# Side-chain changes in a minibinder against a putative isochorismatase family protein

A loop phenylalanine, followed directly by two prolines, was the most distinctive residue of the site examined on the target, a putative isochorismatase family protein. The binder was a 72-residue miniprotein.

Target sequence: MTKKALILIDYTYDFVAEDGKLTAGKLAQVISERIAQVTQEAFEQGDYIFFAIDSHDEADSFHPESRLFPPHNIKGTSGRQLYGPLADFYAEHQDDARVFWMDKRHYSAFSGTDLDIRLRERRVETLVLTGVLSDICVLHTAIDAYNLGYKIEIIASAIASITEEAHAFALNHLEHVLGATILP

Starting binder sequence: FFFDDDDDDYERAVRRFENNDYGGFYFNRDLWQYARRYPNSRLSRAYRSYSSSELRDIYDAGEAVDFLRRYR

This is the structural model for those sequences.
Amino acid sequence: MTKKALILIDYTYDFVAEDGKLTAGKLAQVISERIAQVTQEAFEQGDYIFFAIDSHDEADSFHPESRLFPPHNIKGTSGRQLYGPLADFYAEHQDDARVFWMDKRHYSAFSGTDLDIRLRERRVETLVLTGVLSDICVLHTAIDAYNLGYKIEIIASAIASITEEAHAFALNHLEHVLGATILP
Amino acid sequence: FFFDDDDDDYERAVRRFENNDYGGFYFNRDLWQYARRYPNSRLSRAYRSYSSSELRDIYDAGEAVDFLRRYR
């Protein structure tokens, strides 16, 4: 039986908390219990869990985001901490051989990281994408996964964007353009 | 006329939020971009005096354009 990998994208204080530096707001906040639940279920099924978490250097003016978005998820700050009950999962299981933490500097969890290398070493063929934002980091990760030949599953209740409209666009694209399986 | 460019950018921001619902996230982000480019403007000083949650509340109340005009 081939194990899946759950990729948990950017569910941090800065992206989700009401006073986060670049918060997505209420739609991201309301999934906090669900995203922790699906992560726990994937872990109990024996799947790999990869936390792909935004990480930026202070005052990095050469980064393409430096002109697009305010500083957020800065190395060494509490803004990078996981939001909600998901933090409890990581605290309990972070030393497990199937749980990984990966810093990323770009929207896609694959861009400039060893995610593809680690997935191939473990013979992972199917990715379950969770986290935020549906139409940015989740979508960009899915686009790379598609181009790299992975099968993609999306738990629609465990991703979120800023608006219902952005979320619906992302789900439509994931399903009909990238061939992802959309699960509730 | 050194600030003609900020008047153009200001008017584009007003038109953007009059015509489209991009959400409070992009309202805050666009204000941050404006403040970075025009740090001494009235809008930039106002932006820096509000929290992210206050700006989202202003947006959610339908007051984004009023906010922009108040601090022209």

All structures and effects on binding described here were computed predictions, not laboratory measurements. Each mutant was made from the best design so far, and every change was to the binder. The starting design had no reliable placement on the target, so its contacts were unknown.

## Arg29→Phe, Trp32→Leu and Arg56→Phe

The first mutant replaced two arginines, in binder helices 2 and 4, with aromatic rings, and a helix 2 tryptophan with the smaller leucine. In summary, the prediction was a setback. The mutant could not be placed reliably either, so no contact explained the loss.

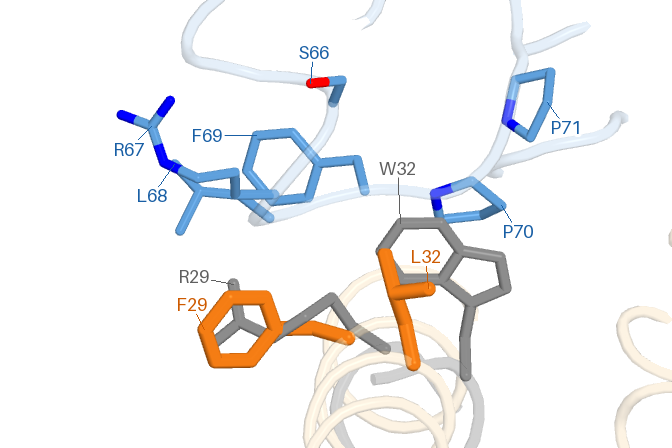
Trp32→Leu and Arg29→Phe, with old side chains in gray, new ones in orange and target residues Ser66 to Pro71 in blue. Here and below, any dashes link polar atoms that lie close in one sampled model; a bond that most other predictions lack is treated as absent in the text.

## Trp32→Val and Arg56→Asp

Binder Trp32 became a small branched residue, and the charge at position 56 was reversed. Judged against the starting design, the predicted hold on the target was looser. The binding mode remained undefined.

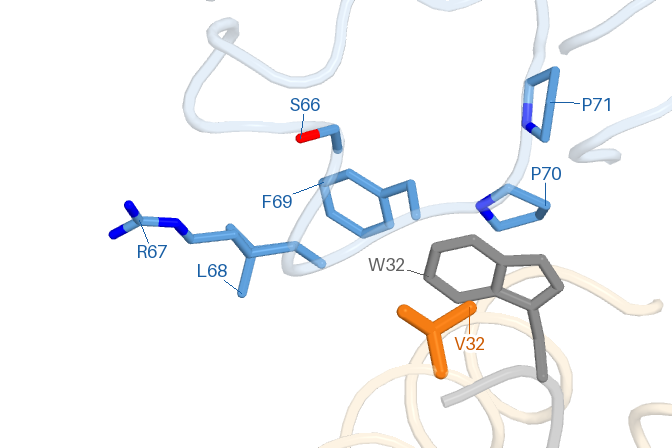
Trp32→Val with target residues Ser66 to Pro71.

## Gly24→Val and Asn28→Leu

A flexible glycine and a polar asparagine, one turn apart on binder helix 2, both became hydrophobic. Introduced into the starting design, the pair produced a loss in predicted binding. No dependable pose emerged to suggest why.

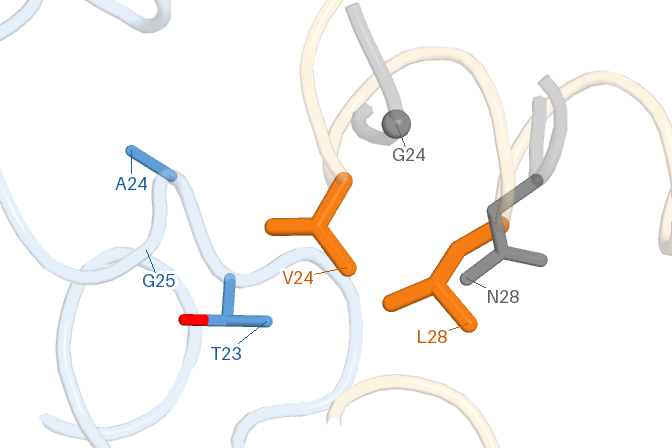
Gly24→Val and Asn28→Leu with target Thr23, Ala24 and Gly25.

## Phe25→Ile, Trp32→Tyr and Ser53→Glu

This mutant removed the ring at binder position 25, exchanged indole for phenol at 32 and added an acid to helix 4. The combination impaired modelled binding. Without a trustworthy placement, the three effects could not be separated.

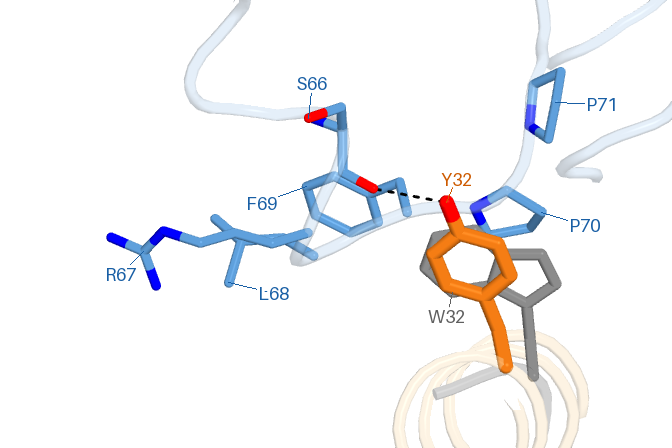
Trp32→Tyr with target residues Ser66 to Pro71.

## Phe25→Tyr, Arg29→Phe and Gln33→Met

Along one face of binder helix 2, Phe25 gained a hydroxyl and two polar residues became nonpolar. The computed result amounted to a setback. The mutant's position on the target was too uncertain to interpret.

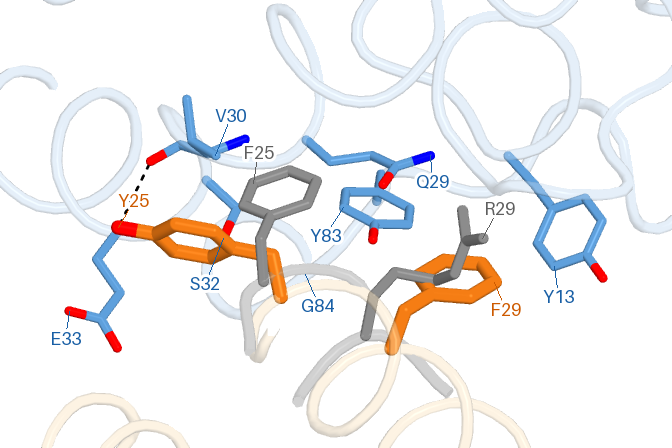
Phe25→Tyr and Arg29→Phe, with the old binder laid onto the new pose and target residues including Tyr13, Gln29, Glu33 and Tyr83.

## Trp32→Tyr and Ser53→Gly

Tyrosine at binder position 32 was paired here with removal of the Ser53 side chain. Compared with the starting design, the predicted hold was neither firmer nor looser. The pose stayed unresolved, and the starting design was retained.

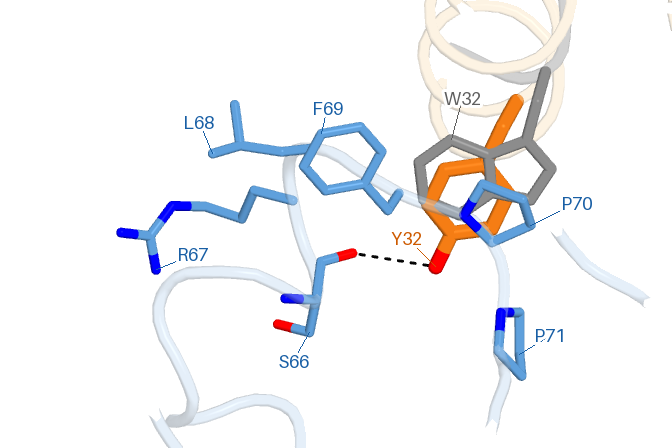
Trp32→Tyr with the target stretch from Ser66 to Pro71.

## Tyr22→Ser, Phe25→Asn and Arg29→Tyr

Two binder aromatics, Tyr22 in a loop and Phe25 in helix 2, became small and polar, while Arg29 became aromatic. These changes produced a loss in expected binding. There were again no credible contacts to account for it.

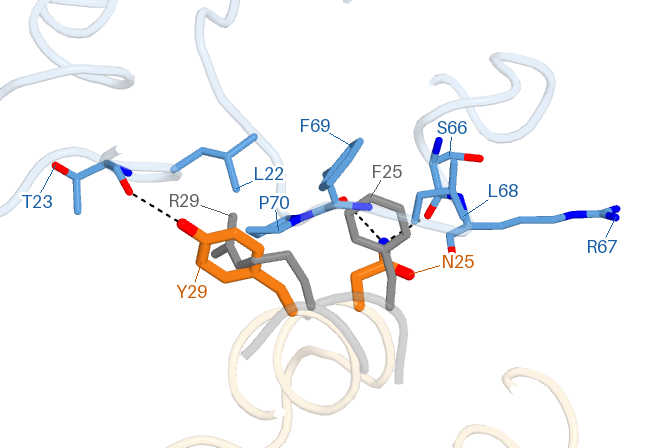
Phe25→Asn and Arg29→Tyr, with the old binder laid onto the new pose and target Leu22, Thr23 and Ser66 to Pro70.

## Asn28→Leu, Trp32→Tyr and Arg56→Thr

Two helix 2 changes previously tried in separate mutants were combined with a short, neutral replacement for binder Arg56. The set improved predicted binding, and this mutant became the best design so far.

The binder now had a defined pose. Its Leu28 lay against target Leu22, and its Thr56 against target Thr23. Binder Tyr32 hydrogen-bonded to the backbone of target Ser66 and rested on target Leu68, Phe69 and Pro70. Tyrosine plausibly suited this patch by offering a ring to the nonpolar side chains and a hydroxyl to the backbone. However, the earlier mutants carrying Leu28 or Tyr32 had brought no gain, so the benefit probably required Thr56 or the combination.

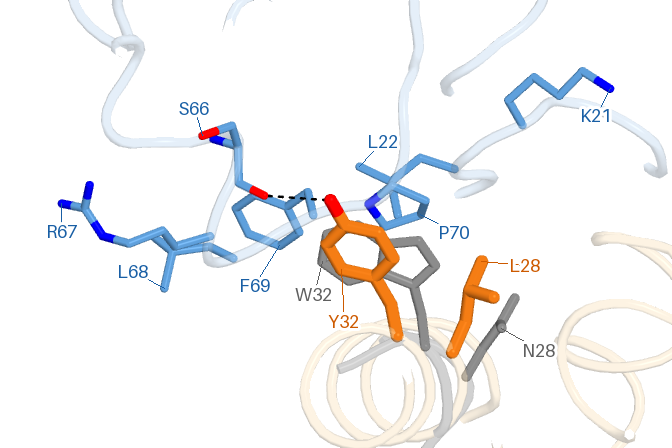
Trp32→Tyr and Asn28→Leu with target Lys21, Leu22 and Ser66 to Pro70.

## Gly24→Val and Asp57→Arg

Binder Gly24 had made no steady contact, and binder Asp57 had sat near the like charge of target Glu18. Judged against the best design so far, the mutant's modelled hold was firmer, and both changes were carried forward.

Binder Val24 met target Thr23, while binder Arg57 only grazed target Glu18. Binder Phe25 gained contact with target Thr23 and Ala24, although binder Thr56 left target Thr23 and binder Asp60 moved near the acidic target Glu18. Added packing and relief of repulsion at position 57 may both have contributed. Val24 had earlier appeared in a losing mutant, so any benefit from it probably depended on context.

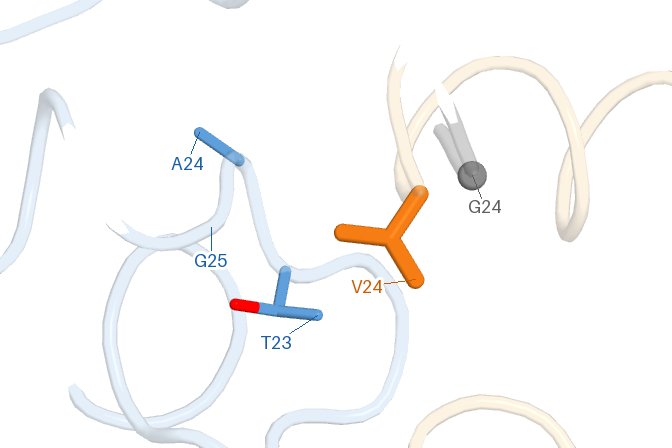
Gly24→Val with target Thr23, Ala24 and Gly25.

## Phe25→Tyr, Tyr26→Leu and Arg29→Phe

Binder Phe25 had nestled among target Leu22, Thr23, Ala24, Phe69, Leu133 and Ile162, with a main-chain hydrogen bond to target Thr23. Binder Tyr26 had touched target Ile162, and binder Arg29 target Phe69. The prediction for changing all three was a large setback, and the defined pose was lost. A hydroxyl may have been costly in the mostly nonpolar surroundings of position 25, but that change was not isolated.

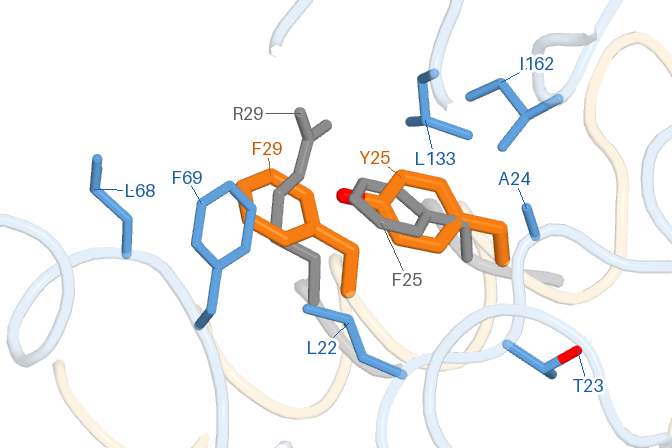
Phe25→Tyr and Arg29→Phe with target Leu22 to Ala24, Leu68, Phe69, Leu133 and Ile162.

## Tyr22→Phe, Phe25→Tyr and Arg29→Trp

Binder Tyr22, which had only brushed target Ile162 and Thr163, lost its hydroxyl, and the closely packed Phe25 gained one. A bulky indole replaced the arginine beside target Phe69. Against the best design so far, the predicted hold was far looser, with no reliable placement. Like the preceding mutant, this one combined Tyr25 with an aromatic at 29, and either could have disturbed the fit.

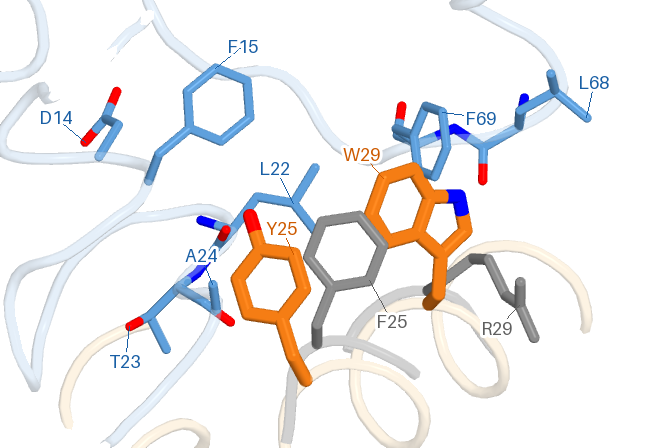
Phe25→Tyr and Arg29→Trp laid onto the earlier design's pose, with target Asp14, Phe15, Leu22 to Ala24, Leu68 and Phe69.

## Leu28→Asn, Tyr32→Trp and Arg57→Asp

Three binder positions reverted to their starting residues. They had contacted, respectively, target Leu22, the target segment around Phe69 and, faintly, target Glu18. Introduced into the best design so far, the reversions produced a large loss in computed binding. The pose became uncertain, perhaps because a hydrophobic contact and a hydrogen-bonding hydroxyl were removed just as a repulsive charge returned.

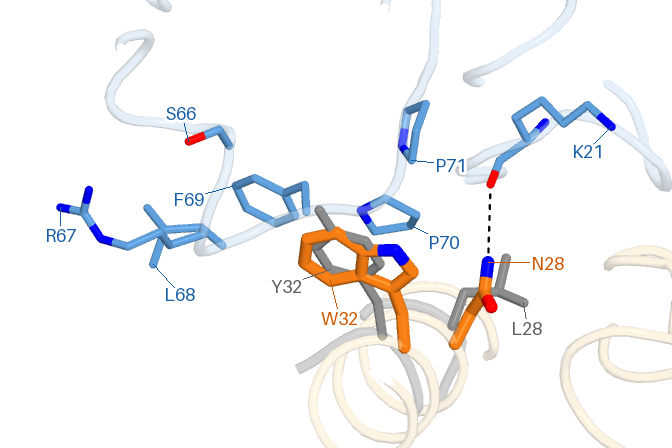
Tyr32→Trp and Leu28→Asn with target Lys21 and Ser66 to Pro71.

## Tyr32→Gly and Arg57→Glu

This mutant deleted the binder side chain that had reached target Ser66 and Leu68 to Pro70, and made the residue near target Glu18 acidic. The pair severely impaired predicted binding and left no dependable pose. Lost ring packing, a helix loosened by glycine and charge repulsion were all plausible causes.

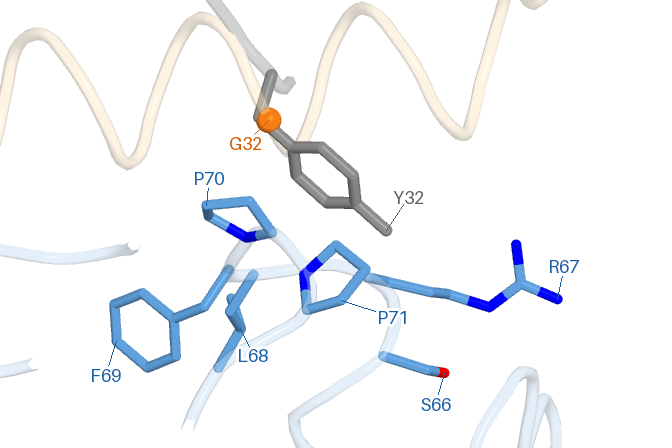
Tyr32→Gly with target residues Ser66 to Pro71.

## Phe25→Ile, Arg57→Leu and Asp60→Ala

Isoleucine replaced the binder ring that had touched target Leu22, Phe69 and Leu133, and two charged binder residues near target Glu18 became nonpolar. In sum, the modelled outcome was a major setback, and the binder could no longer be placed. Hydrophobicity alone may not have sufficed at position 25, although the lost helix 4 charges could also have mattered.

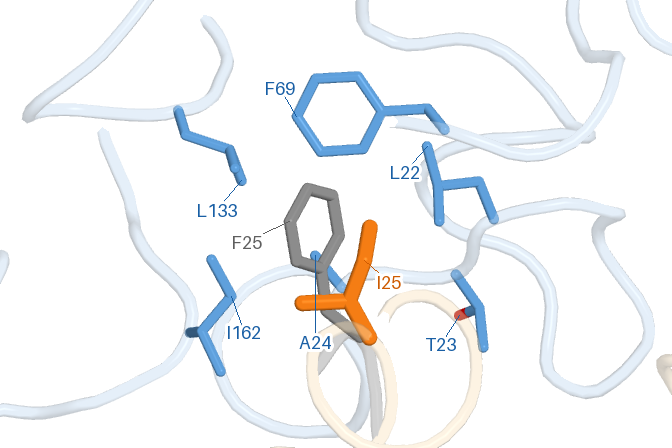
Phe25→Ile laid onto the earlier design's pose, with target Leu22 to Ala24, Phe69, Leu133 and Ile162.

## Phe25→Tyr and Tyr32→Thr

Both binder rings that had contacted target Phe69 were changed together. Relative to the best design so far, the expected hold was much looser. No trustworthy contacts remained. Threonine kept a hydroxyl but was probably too short to stand in for tyrosine, and the added polarity at position 25 may have compounded the loss.

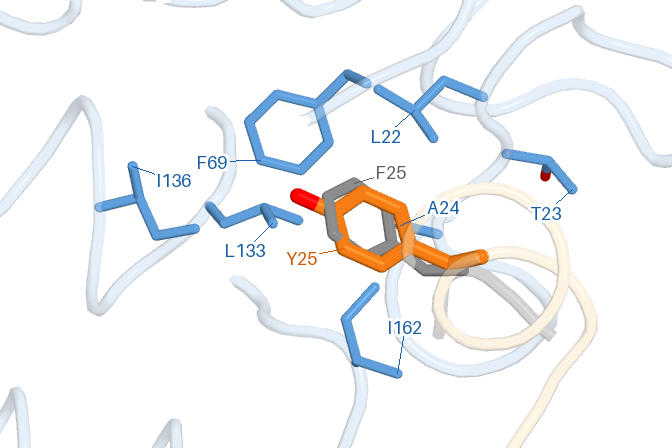
Phe25→Tyr with target Leu22 to Ala24, Phe69, Leu133, Ile136 and Ile162.

## Asp6→Ala and Ser53→Gly

Binder Asp6, in helix 1, had no lasting target contact, whereas binder Ser53 had leaned on target Asp19. Introduced into the best design so far, the changes produced a gain in predicted binding and were kept.

Binder Ala6 made no steady contact either, and Gly53 only skimmed target Glu18 and Asp19. Nearby, binder Ser52 gained hydrogen bonds to the backbone of target Asp19 and Gly20, and binder Thr56 to that of target Glu18. Removing a side chain may have let helix 4 settle against this loop. Gly53 had been part of a neutral mutant before a pose was established, and a contribution from Ala6 could not be excluded.

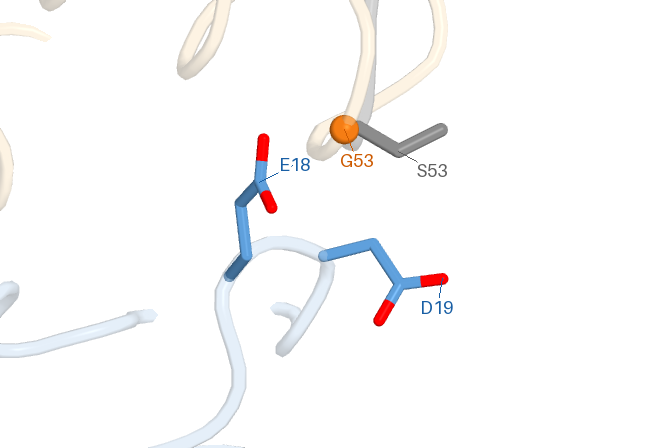
Ser53→Gly with target Glu18 and Asp19.

## Tyr32→Met and Arg36→Lys

Binder Tyr32 had bonded to the backbone of target Ser66 and covered target Leu68 to Pro71, while binder Arg36 had lain against target Arg67. Replacing them impaired modelled binding, although a defined pose survived.

Binder Met32 contacted target Arg67 to Pro70 without the hydrogen bond, and binder Lys36 scarcely reached target Ser66. Binder Ser52 also lost its contact with target Lys21, and binder Asp60 moved away from target Glu18. Methionine apparently supplied much of tyrosine's packing but not its polar anchor, and the shorter lysine may have shared in the loss.

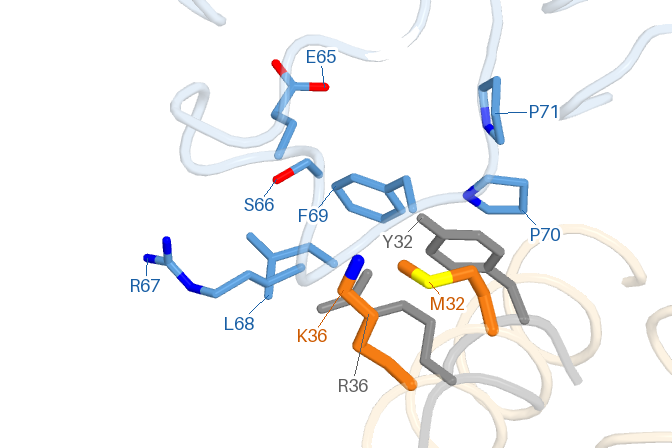
Tyr32→Met and Arg36→Lys with target residues Glu65 to Pro71.

## Asp8→Glu, Ala61→Ser and Val65→Ala

These residues lay in binder helices 1, 4 and 5, and none had touched the target steadily. In summary, the prediction was an improvement, and all three changes were kept. The new side chains made no steady contacts either, but binder Arg57 gained a salt bridge with target Asp19. A small adjustment of helix 4 was a possible cause, as direct contacts did not explain the result.

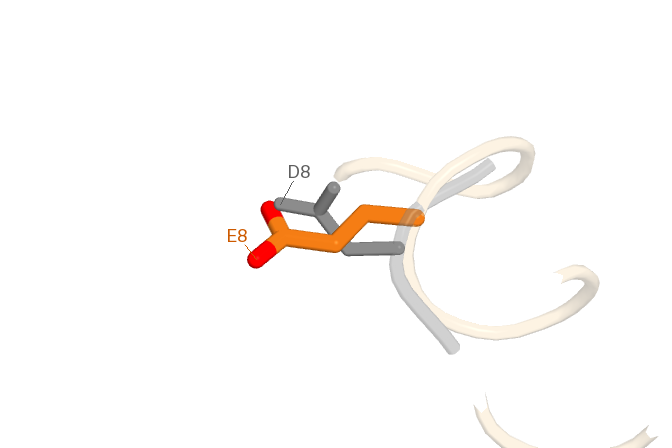
Asp8→Glu, with no target residue close enough to be drawn.

## The final design and what the target favored

The last mutant was the best overall, with a confidently modelled interface and far better predicted binding than the start. It carried Asp6→Ala, Asp8→Glu, Gly24→Val, Asn28→Leu, Trp32→Tyr, Ser53→Gly, Arg56→Thr, Asp57→Arg, Ala61→Ser and Val65→Ala.

Final binder sequence: FFFDDADEDYERAVRRFENNDYGVFYFLRDLYQYARRYPNSRLSRAYRSYSSGELTRIYDSGEAADFLRRYR

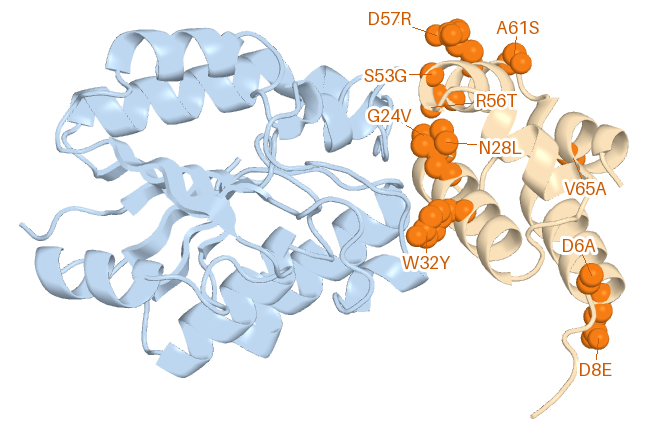
The whole final complex, with the target in pale blue, the binder in pale orange and side chains that differ from the start as orange spheres.

The predictions favored two different aromatic residues on binder helix 2, both touching target Phe69. Position 25 suited phenylalanine, which also reached target Leu22 to Ala24, Leu133 and Ile162. Position 32 suited tyrosine, which combined packing on target Leu68 to Pro71 with a hydrogen bond to the target Ser66 backbone. The binder's aliphatic Val24 and Leu28 covered target Thr23 and Leu22, and its Tyr26, Arg29, Gln33 and Arg36 met target Ile162, Phe69, Leu68 and Arg67, respectively.

On binder helix 4, the predictions favored small residues and complementary charge. Ser52 and Thr56 hydrogen-bonded to the target backbone from Glu18 to Gly20, with glycine at binder position 53. Binder Arg57 formed salt bridges with target Glu18 and Asp19, and binder Asp60 paired with target Lys26 despite lying near target Glu18.

Because every mutant carried several changes, the preferences at single positions remained inferences. Within that limit, the predictions argued against replacing binder Phe25 or Tyr32, placing an aromatic residue at position 29, or putting an acid at position 57 opposite the target's acidic loop.